Minibinder variants against a Planctomycetia 8-oxo-dGTP diphosphatase

The target is an 8-oxo-dGTP diphosphatase from Planctomycetia, and the sequence shown may be one domain of it. Enzymes of this kind clear oxidized guanine nucleotides before they can be built into DNA. The binder is a 65-residue helical minibinder. Every structure and every binding outcome on this page is computed; none is measured.

Target sequence: MSEIKKIAIAVVEDNGRFLVGPRCSDDPLNGLNEFPGGKVEPGETVVAAAIRECNEEAGIEVRAVGFYPMTIHHYDHVSVELNFIACVPAGESELQNEFRWIERELLAEYAFPEGNAEILATLANQTTPKPLF

Starting binder sequence: MSEEERKERLKELERRAEELRKELGRDPMLDNMIEKMIEFVEVAYIDLTVEEFTKKTREYKKQLQ

Here is the predicted structure of the unmutated complex.
Amino acid sequence: MSEIKKIAIAVVEDNGRFLVGPRCSDDPLNGLNEFPGGKVEPGETVVAAAIRECNEEAGIEVRAVGFYPMTIHHYDHVSVELNFIACVPAGESELQNEFRWIERELLAEYAFPEGNAEILATLANQTTPKPLF
Amino acid sequence: MSEEERKERLKELERRAEELRKELGRDPMLDNMIEKMIEFVEVAYIDLTVEEFTKKTREYKKQLQ
């Protein structure tokens, strides 16, 4: 196993809606939808990174309230650990970078990177759509 | 919880985590859950007791089986 890269992803929920925006990247995933998130920096916890990325990318202050199961995706030279932190808004915010609220029921209609398949299935579960913690 | 109480709790949780790893075996999913629960106490100021931490860890281990 080579390098493991930790990614923090904020699953921000408000009134049955989730915060989603377009991915801006140099890779083929550009233009797909994603939750706020990014690399966990040296000396930073995953929880802190999720909160920071919400502010930086979506312009929203959030409170971390739980987490969903992490997933690991293996590629040629790196394994990517996706950490999903359940968050709620912590105040008034003006969303930026085209982030917007999408109804839980409509998430399946949007294209997301393959790495999000598990979290999307979890969020779509109508019986118990709850964070692990 | 005071800052001093939180620091003591974090030490207790770390010790308990090592015990649980020996008892339950190493698993990346379980390790990640343990780490994040401790992070929530540290940076999200959640008051998680050692008993609750232990219970949640064992419950998740069962789900992974």
């Amino acid at each position: 196993m080579s390098e493991i890269k930790k990614i923090a992803i904020a699953v921000v929920e408000d009134n049955g809606r989730f915060l989603v925006g377009p991915r801006c990247s140099d890779d083929p995933l550009n233009g797909l939808n994603e939750f706020p998130g990014g690399k966990v920096e040296p000396g930073e916890t995953v929880v802190a990174a999720a909160i920071r990325e919400c502010n930086e990318e979506a312009g929203i202050e959030v409170r971390a309230v739980g987490f969903y199961p992490m997933t690991i995706h293996h590629y040629d030279h790196v394994s990517v650990e996706l950490n999903f932190i359940a968050c709620v808004p912590a105040g008034e915010s003006e969303l930026q970078n085209e982030f917007r609220w999408i109804e839980r029921e409509l998430l399946a209609e949007y294209a997301f990177p393959e790495g999000n398949a598990e979290i999307l299935a979890t969020l779509a579960n109508q019986t118990t759509p709850k964070p692990l913690f | 919880m005071s800052e001093e109480e939180r620091k003591e709790r974090l030490k207790e949780l770390e010790r308990r985590a090592e015990e649980l790893r020996k008892e339950l075996g190493r698993d990346p999913m379980l390790d990640n859950m343990i780490e994040k629960m401790i992070e929530f106490v540290e940076v999200a100021y959640i008051d998680l007791t050692v008993e609750e931490f232990t219970k949640k860890t064992r419950e998740y281990k069962k789900q992974l089986q």

The site on the target is mostly greasy. Val46, Val47, Ala48 and Ile51 lie on a helix, with Thr45 just before it. Ala64, Val65, Gly66, Phe67 and Ile85 are on strands, as are the more polar Lys6, Glu81 and Asn83. Loop residues Pro69, Met70, Leu132 and Phe133 fill out the edges. The starting binder covers this surface mainly with its second helix, residues 28 to 44. Phe40 sits in the middle, Met29 and Asn32 reach Met70, and Leu48, Lys56 and Tyr60 lie near the target's C-terminal end. Each variant below is compared with the working design, the best one so far.

The first variant is Glu39Arg/Ala44Ile, on the second helix. In the working design, binder Glu39 packs against target Thr45 and hydrogen-bonds to the backbone of Val46 and Val47, while Ala44 lightly touches Val47 and Ala64. Under Glu39Arg/Ala44Ile, the predicted affinity of this binder moves sharply downward, and the model no longer places the binder with confidence. Reversing the charge at 39 probably costs the backbone hydrogen bonds, though the pair can't be separated. The working design is unchanged.

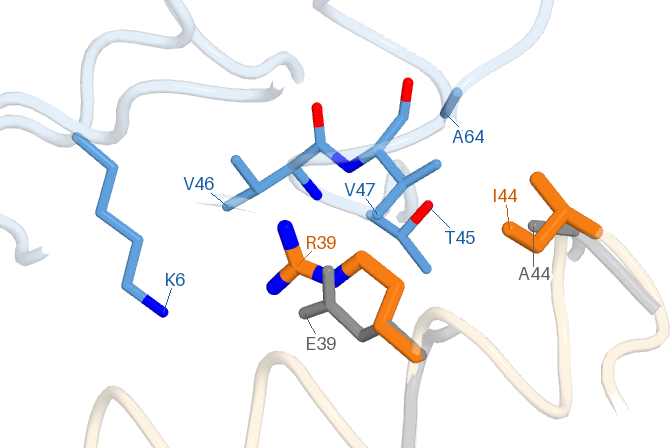
Glu39Arg/Ala44Ile laid onto the earlier design's pose, with the old side chains gray, the new ones orange, and target residues Lys6, Thr45, Val46, Val47 and Ala64 blue. These views use one predicted model apiece and draw its polar contacts as dashes; the text follows the consensus of the predictions, so the two can differ.

Next is Pro28Asp/Glu42Gly. Pro28, at the start of the second helix, only grazes target Met70, and Glu42 has no steady contact. Mutant Pro28Asp/Glu42Gly; predicted target binding strongly diminished, again without a trustworthy placement. So little contact is at stake that the cause may lie in the binder itself, since glycine tends to loosen a helix. The working design stays.

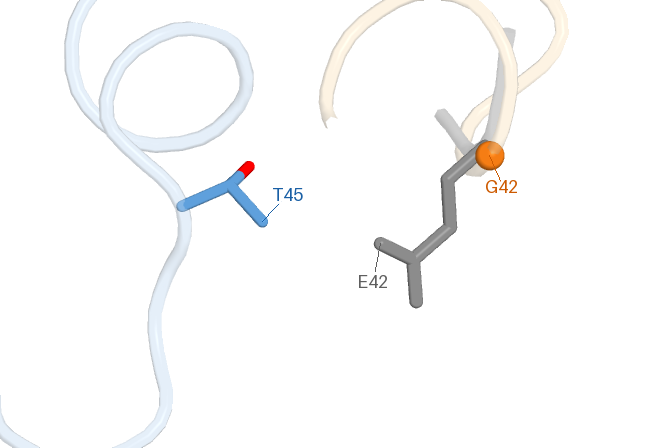
Glu42Gly laid onto the earlier design's pose, near target Thr45.

Lys36Thr/Phe40Ala shortens two central side chains. Lys36 packs on target Phe67 and hydrogen-bonds to Asn83; Phe40 covers Val47, Ala64, Val65, Gly66, Phe67 and Phe133. Introducing Lys36Thr/Phe40Ala into the binder greatly lowers its predicted affinity for the target, and no reliable pose remains. The likely reason is lost greasy bulk at the center of the interface. The variant is dropped.

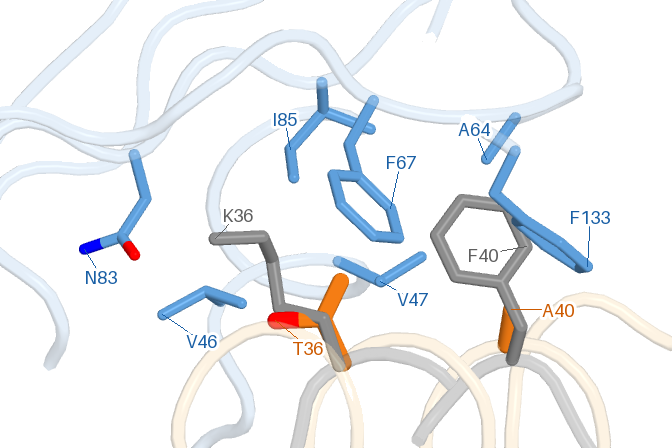
Lys36Thr/Phe40Ala, with target Val46, Val47, Ala64, Phe67, Asn83, Ile85 and Phe133.

Lys36Leu/Leu48Tyr changes the same helix position and a loop residue that packs on target Phe133. Looked at as a pair, the predicted call is that they enhance binding. Leu36 gives up the hydrogen bond to Asn83 and packs on Val46, Phe67 and Ile85, while Tyr48 makes only slight contact with Phe67 and Phe133. Binder Tyr45 now reaches Val47, Ile51 and Arg63, though Met33, Met37 and Phe40 lose contacts at Leu132 or Phe133. Leucine probably suits the nonpolar patch around 36, but the pair shares the credit. Both replacements enter the working design.

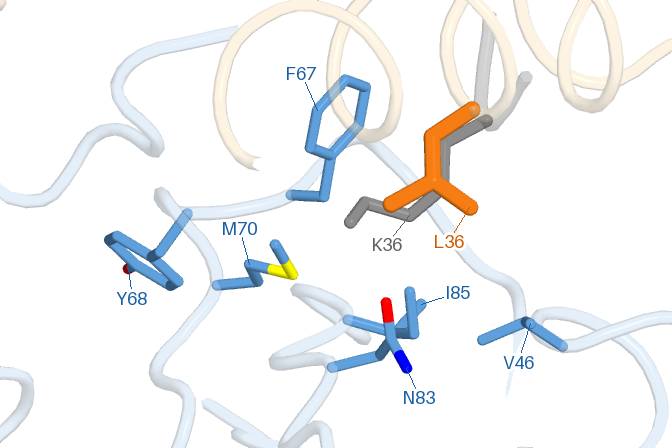
Lys36Leu, with target Val46, Phe67, Tyr68, Met70, Asn83 and Ile85.

Phe40Leu trims the central aromatic, which at this stage packs on target Val47, Ala64, Gly66 and Phe67. Curator note: with Phe40Leu in place, the binder plausibly binds the target better, as modelled. Leu40 keeps Val47, Gly66 and Phe67. Nearby, Val43 gains Thr45 and Ala48, and Ala44 settles on Ala64, while Tyr45 loses Val47 and Ile51. The smaller side chain may let its neighbors sit closer. Leu40 is carried forward.

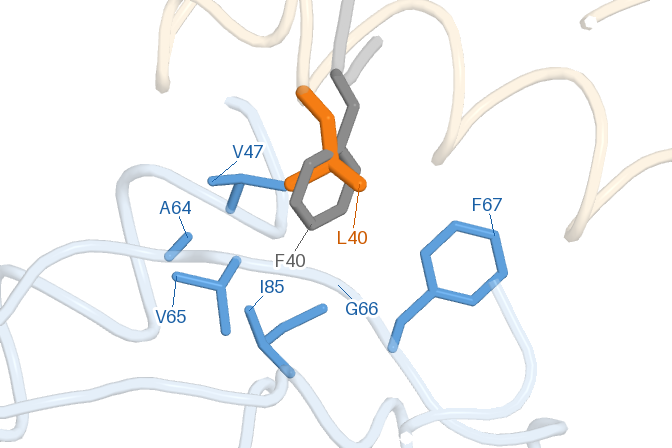
Phe40Leu, with target Val47, Ala64, Val65, Gly66, Phe67 and Ile85.

Pro28Ile returns to the start of the helix, where proline has only a faint contact with target Met70. Under Pro28Ile, the predicted affinity of this binder moves downward. Yet Ile28 packs on Ile72, Met37 gains Phe133 and Ile46 gains Val65. The contacts don't explain the loss. Pro28 stays.

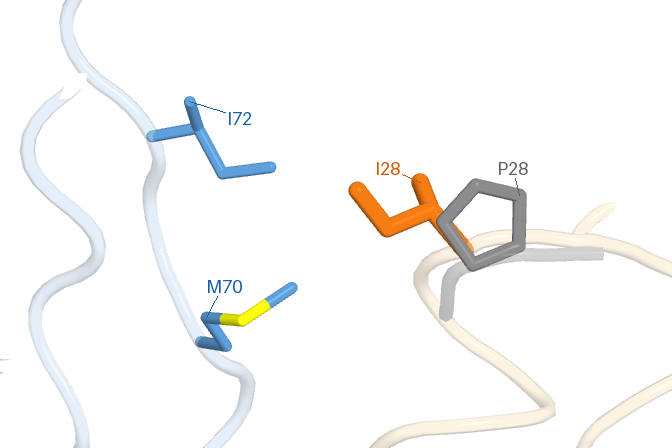
Pro28Ile, with target Met70 and Ile72.

Met29Trp enlarges a side chain that packs on target Met70. Mutant Met29Trp; predicted target binding preserved, at about the same level. Trp29 still packs on Met70, adds Ile72 and hydrogen-bonds to the backbone of Met70. The extra contacts may be offset by the cost of placing a bulky ring at the edge. Met29 is kept.

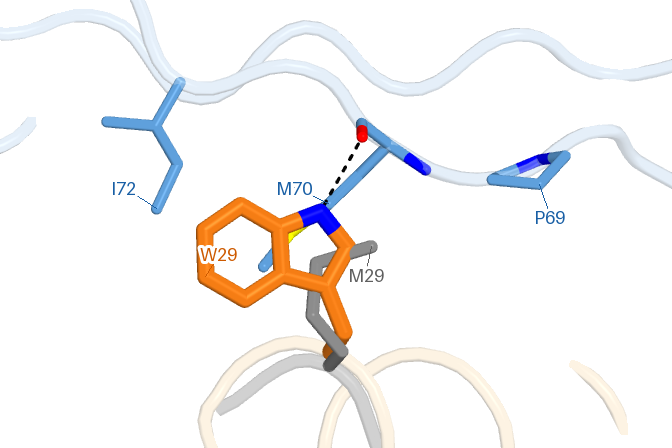
Met29Trp, with target Pro69, Met70 and Ile72.

Glu35Lys reverses a charge on the second helix, where Glu35 forms a salt bridge with target Lys6. Introducing Glu35Lys into the binder lowers its predicted affinity for the target by a large margin, and the pose is lost. Two positive charges would now face each other, which plausibly accounts for the drop. Glu35 remains.

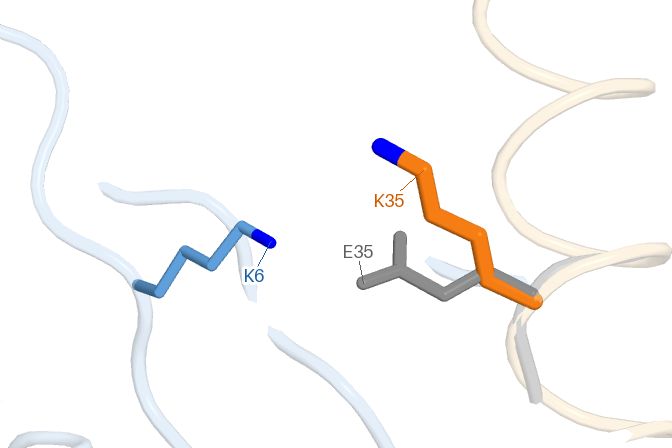
Glu35Lys laid onto the earlier design's pose, with target Lys6.

Leu36Arg/Met37Thr makes two neighboring positions more polar. Leu36 packs on target Val46, Phe67 and Ile85, and Met37 on Phe67. Looked at together, the predicted call is that they do nothing much to binding. Arg36 keeps Val46 and Phe67 and hydrogen-bonds to Asn83, but sits close to the like charge of Lys6; Thr37 moves to Phe133. The gains and costs may roughly cancel. The working design keeps Leu36 and Met37.

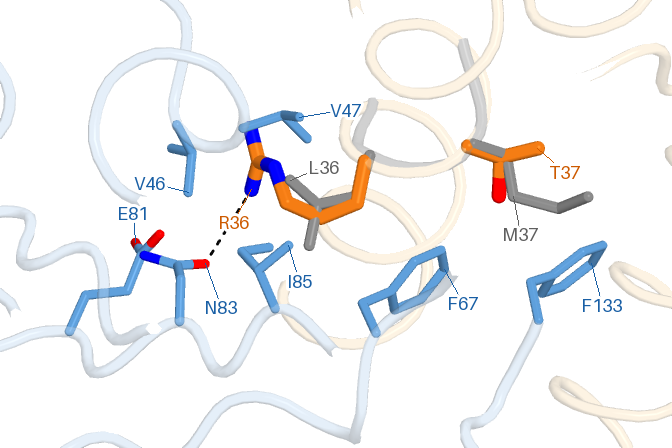
Leu36Arg/Met37Thr, with target Val46, Val47, Phe67, Glu81, Asn83, Ile85 and Phe133.

Met37Val tests position 37 alone, with methionine again resting on target Phe67. Curator note: with Met37Val in place, the binder plausibly binds the target worse, according to the model. Val37 touches both Phe67 and Phe133, and Met33, Tyr48 and Lys56 also gain contacts, while Tyr60 loses Phe133. This contact list doesn't account for the result. Met37 stays.

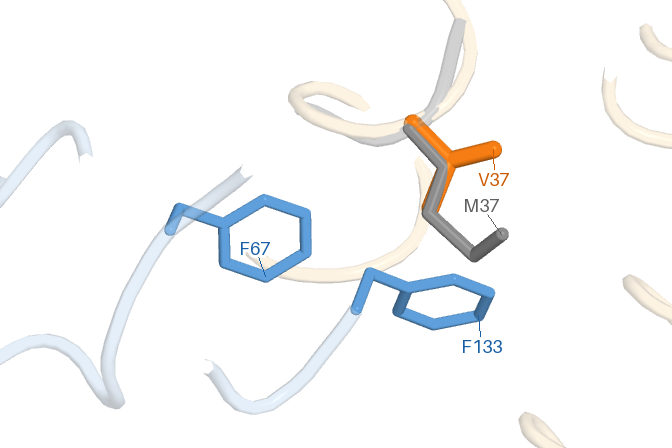
Met37Val, with target Phe67 and Phe133.

Lys56Arg swaps one positive side chain for another on the third helix, where Lys56 has no steady target contact in the current working design. Under Lys56Arg, the predicted affinity of this binder does not move appreciably. Arg56 only brushes Phe133, and Ile46 gains Val65. So slight a contact would be expected to change little. Lys56 is retained.

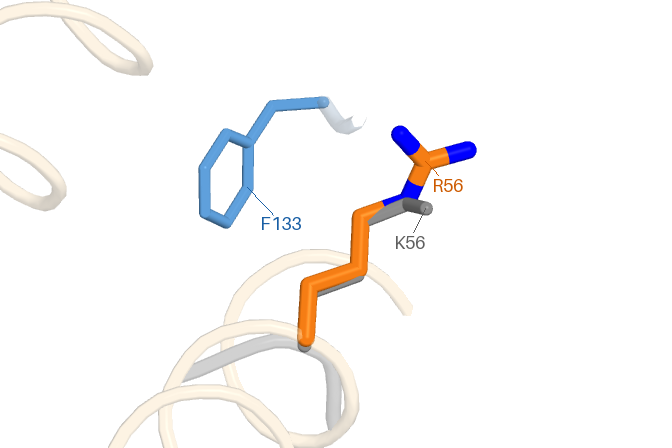
Lys56Arg, with target Phe133.

Leu36His puts a polar ring where leucine packs on target Val46, Phe67 and Ile85. Mutant Leu36His; predicted target binding diminished. His36 keeps Val46 and Phe67 but trades Ile85 for Asn83, and Glu39 loses its packing on Val47. Histidine is probably a poorer match than leucine for this greasy patch. Leu36 stays.

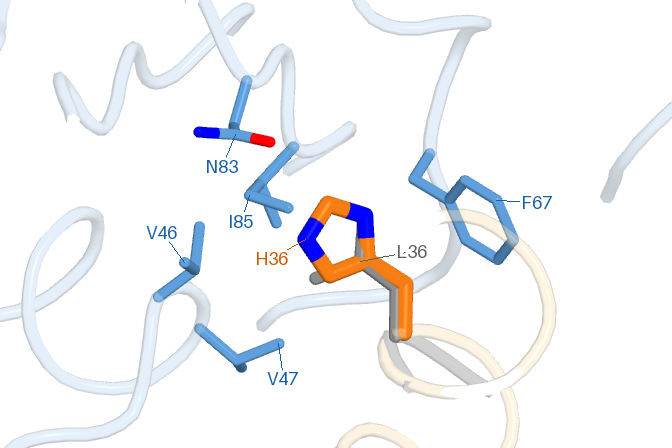
Leu36His, with target Val46, Val47, Phe67, Asn83 and Ile85.

Glu39Ala/Ala44Glu removes one acidic side chain and adds another further along the helix. Glu39 packs on target Thr45, Val46 and Val47 and hydrogen-bonds to the backbone of the two valines; Ala44 packs on Ala64. Introducing Glu39Ala/Ala44Glu into the binder lowers its predicted affinity for the target severely, with no dependable placement. Alanine can't replace the side-chain hydrogen bonds at 39, though Glu44 may also do harm. Neither is adopted.

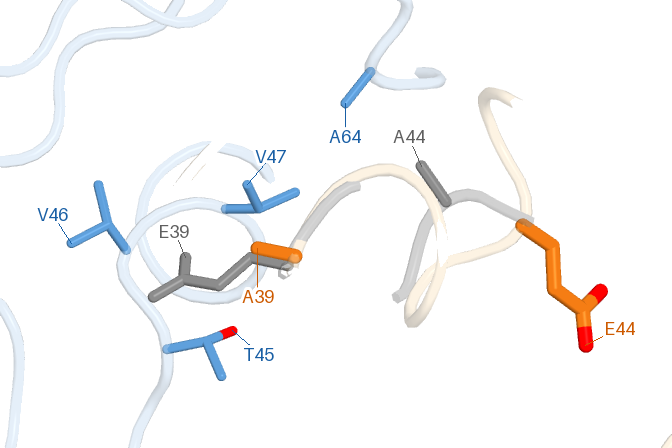
Glu39Ala/Ala44Glu laid onto the earlier design's pose, with target Thr45, Val46, Val47 and Ala64.

Ala44Ile/Ile46Gln enlarges the alanine on target Ala64 and makes a nearby loop residue polar; Ile46 lightly touches Ala64 and Val65. Looked at as a pair, the predicted call is that they strongly reduce binding, and the pose is not trusted. Added bulk at 44 or lost greasiness at 46 could be responsible, and this variant can't say which. The working design is unchanged.

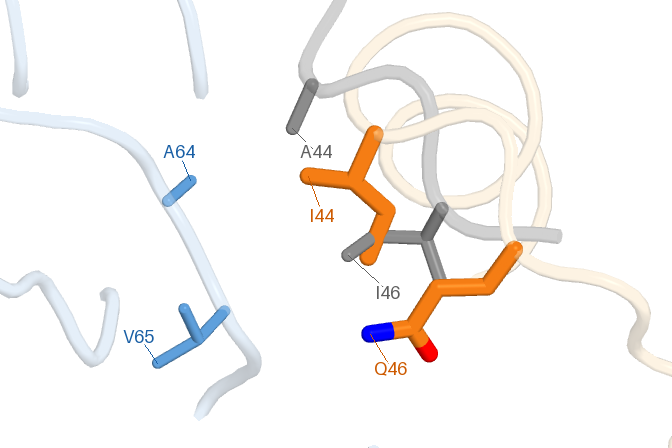
Ala44Ile/Ile46Gln, with target Ala64 and Val65.

Leu40Asn/Val43His makes two buried contacts polar. Leu40 packs on target Val47, Gly66 and Phe67, and Val43 on Thr45, Val47 and Ala48. Curator note: with Leu40Asn/Val43His in place, the binder plausibly binds the target much worse, and the model finds no convincing pose. Polar groups pressed against a greasy surface are the likely problem. Leu40 and Val43 remain.

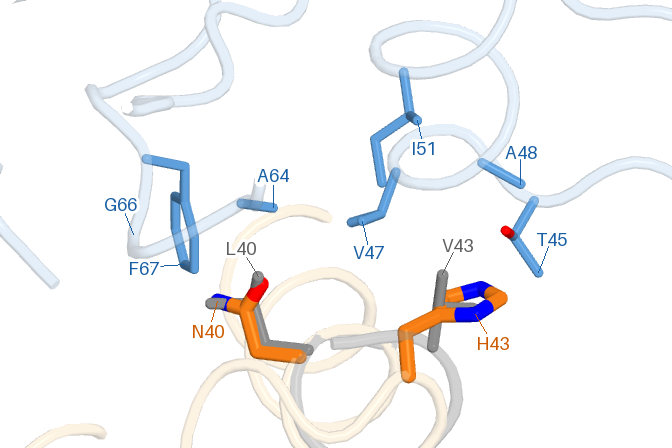
Leu40Asn/Val43His laid onto the earlier design's pose, with target Thr45, Val47, Ala48, Ile51, Ala64, Gly66 and Phe67.

Tyr48Ile/Lys56Arg pairs a loop replacement with the arginine seen earlier. Tyr48 makes only a weak contact with target Phe133, and Lys56 has none that is steady. Under Tyr48Ile/Lys56Arg, the predicted affinity of this binder moves upward. Ile48 packs on Phe133, and Arg56 packs there too while hydrogen-bonding to the backbone of Leu132. Met37, Leu40 and Ile46 also gain contacts, against losses at Met33 and Tyr60. Since arginine alone changes little, the gain probably needs Ile48, alone or together with Arg56. Both replacements are adopted.

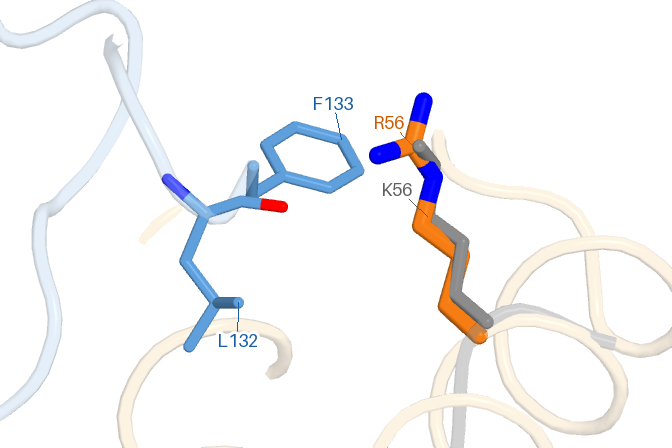
Lys56Arg, with target Leu132 and Phe133.

This last variant is the best design overall. It carries Lys36Leu, Phe40Leu, Leu48Ile and Lys56Arg relative to the start, is predicted to bind far better, and has a confidently modelled interface.

Final binder sequence: MSEEERKERLKELERRAEELRKELGRDPMLDNMIELMIELVEVAYIDITVEEFTKRTREYKKQLQ

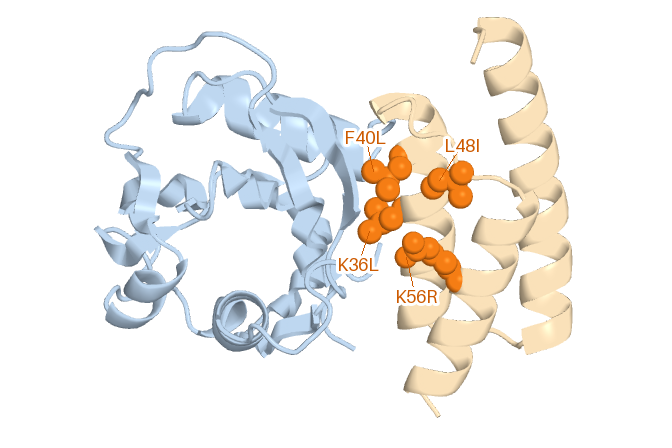
The whole final complex, with the target pale blue, the binder pale orange, and the side chains that differ from the start shown as orange spheres.

For this target, the predictions favor a greasy helix face with a few well-placed charges. Position 40 wants a mid-sized nonpolar side chain: leucine does better than phenylalanine, while alanine and asparagine appear only in failed pairs. Position 36 favors leucine over histidine, though arginine is tolerated alongside Thr37. Methionine is the safer choice at 37 than valine. Glu35 should stay acidic to face target Lys6, and Glu39 is best kept for the backbone of Val46 and Val47, although it was only changed together with Ala44. A small residue at 44 and nonpolar ones at 43 and 46 look sensible, with the same caution about paired changes. Near Phe133, isoleucine at 48 with arginine at 56 is the favored combination. Pro28 is best left alone, and a larger side chain at 29 brings no predicted gain. Above all, avoid a positive charge opposite Lys6 and polar groups against the patch formed by Val47, Gly66 and Phe67.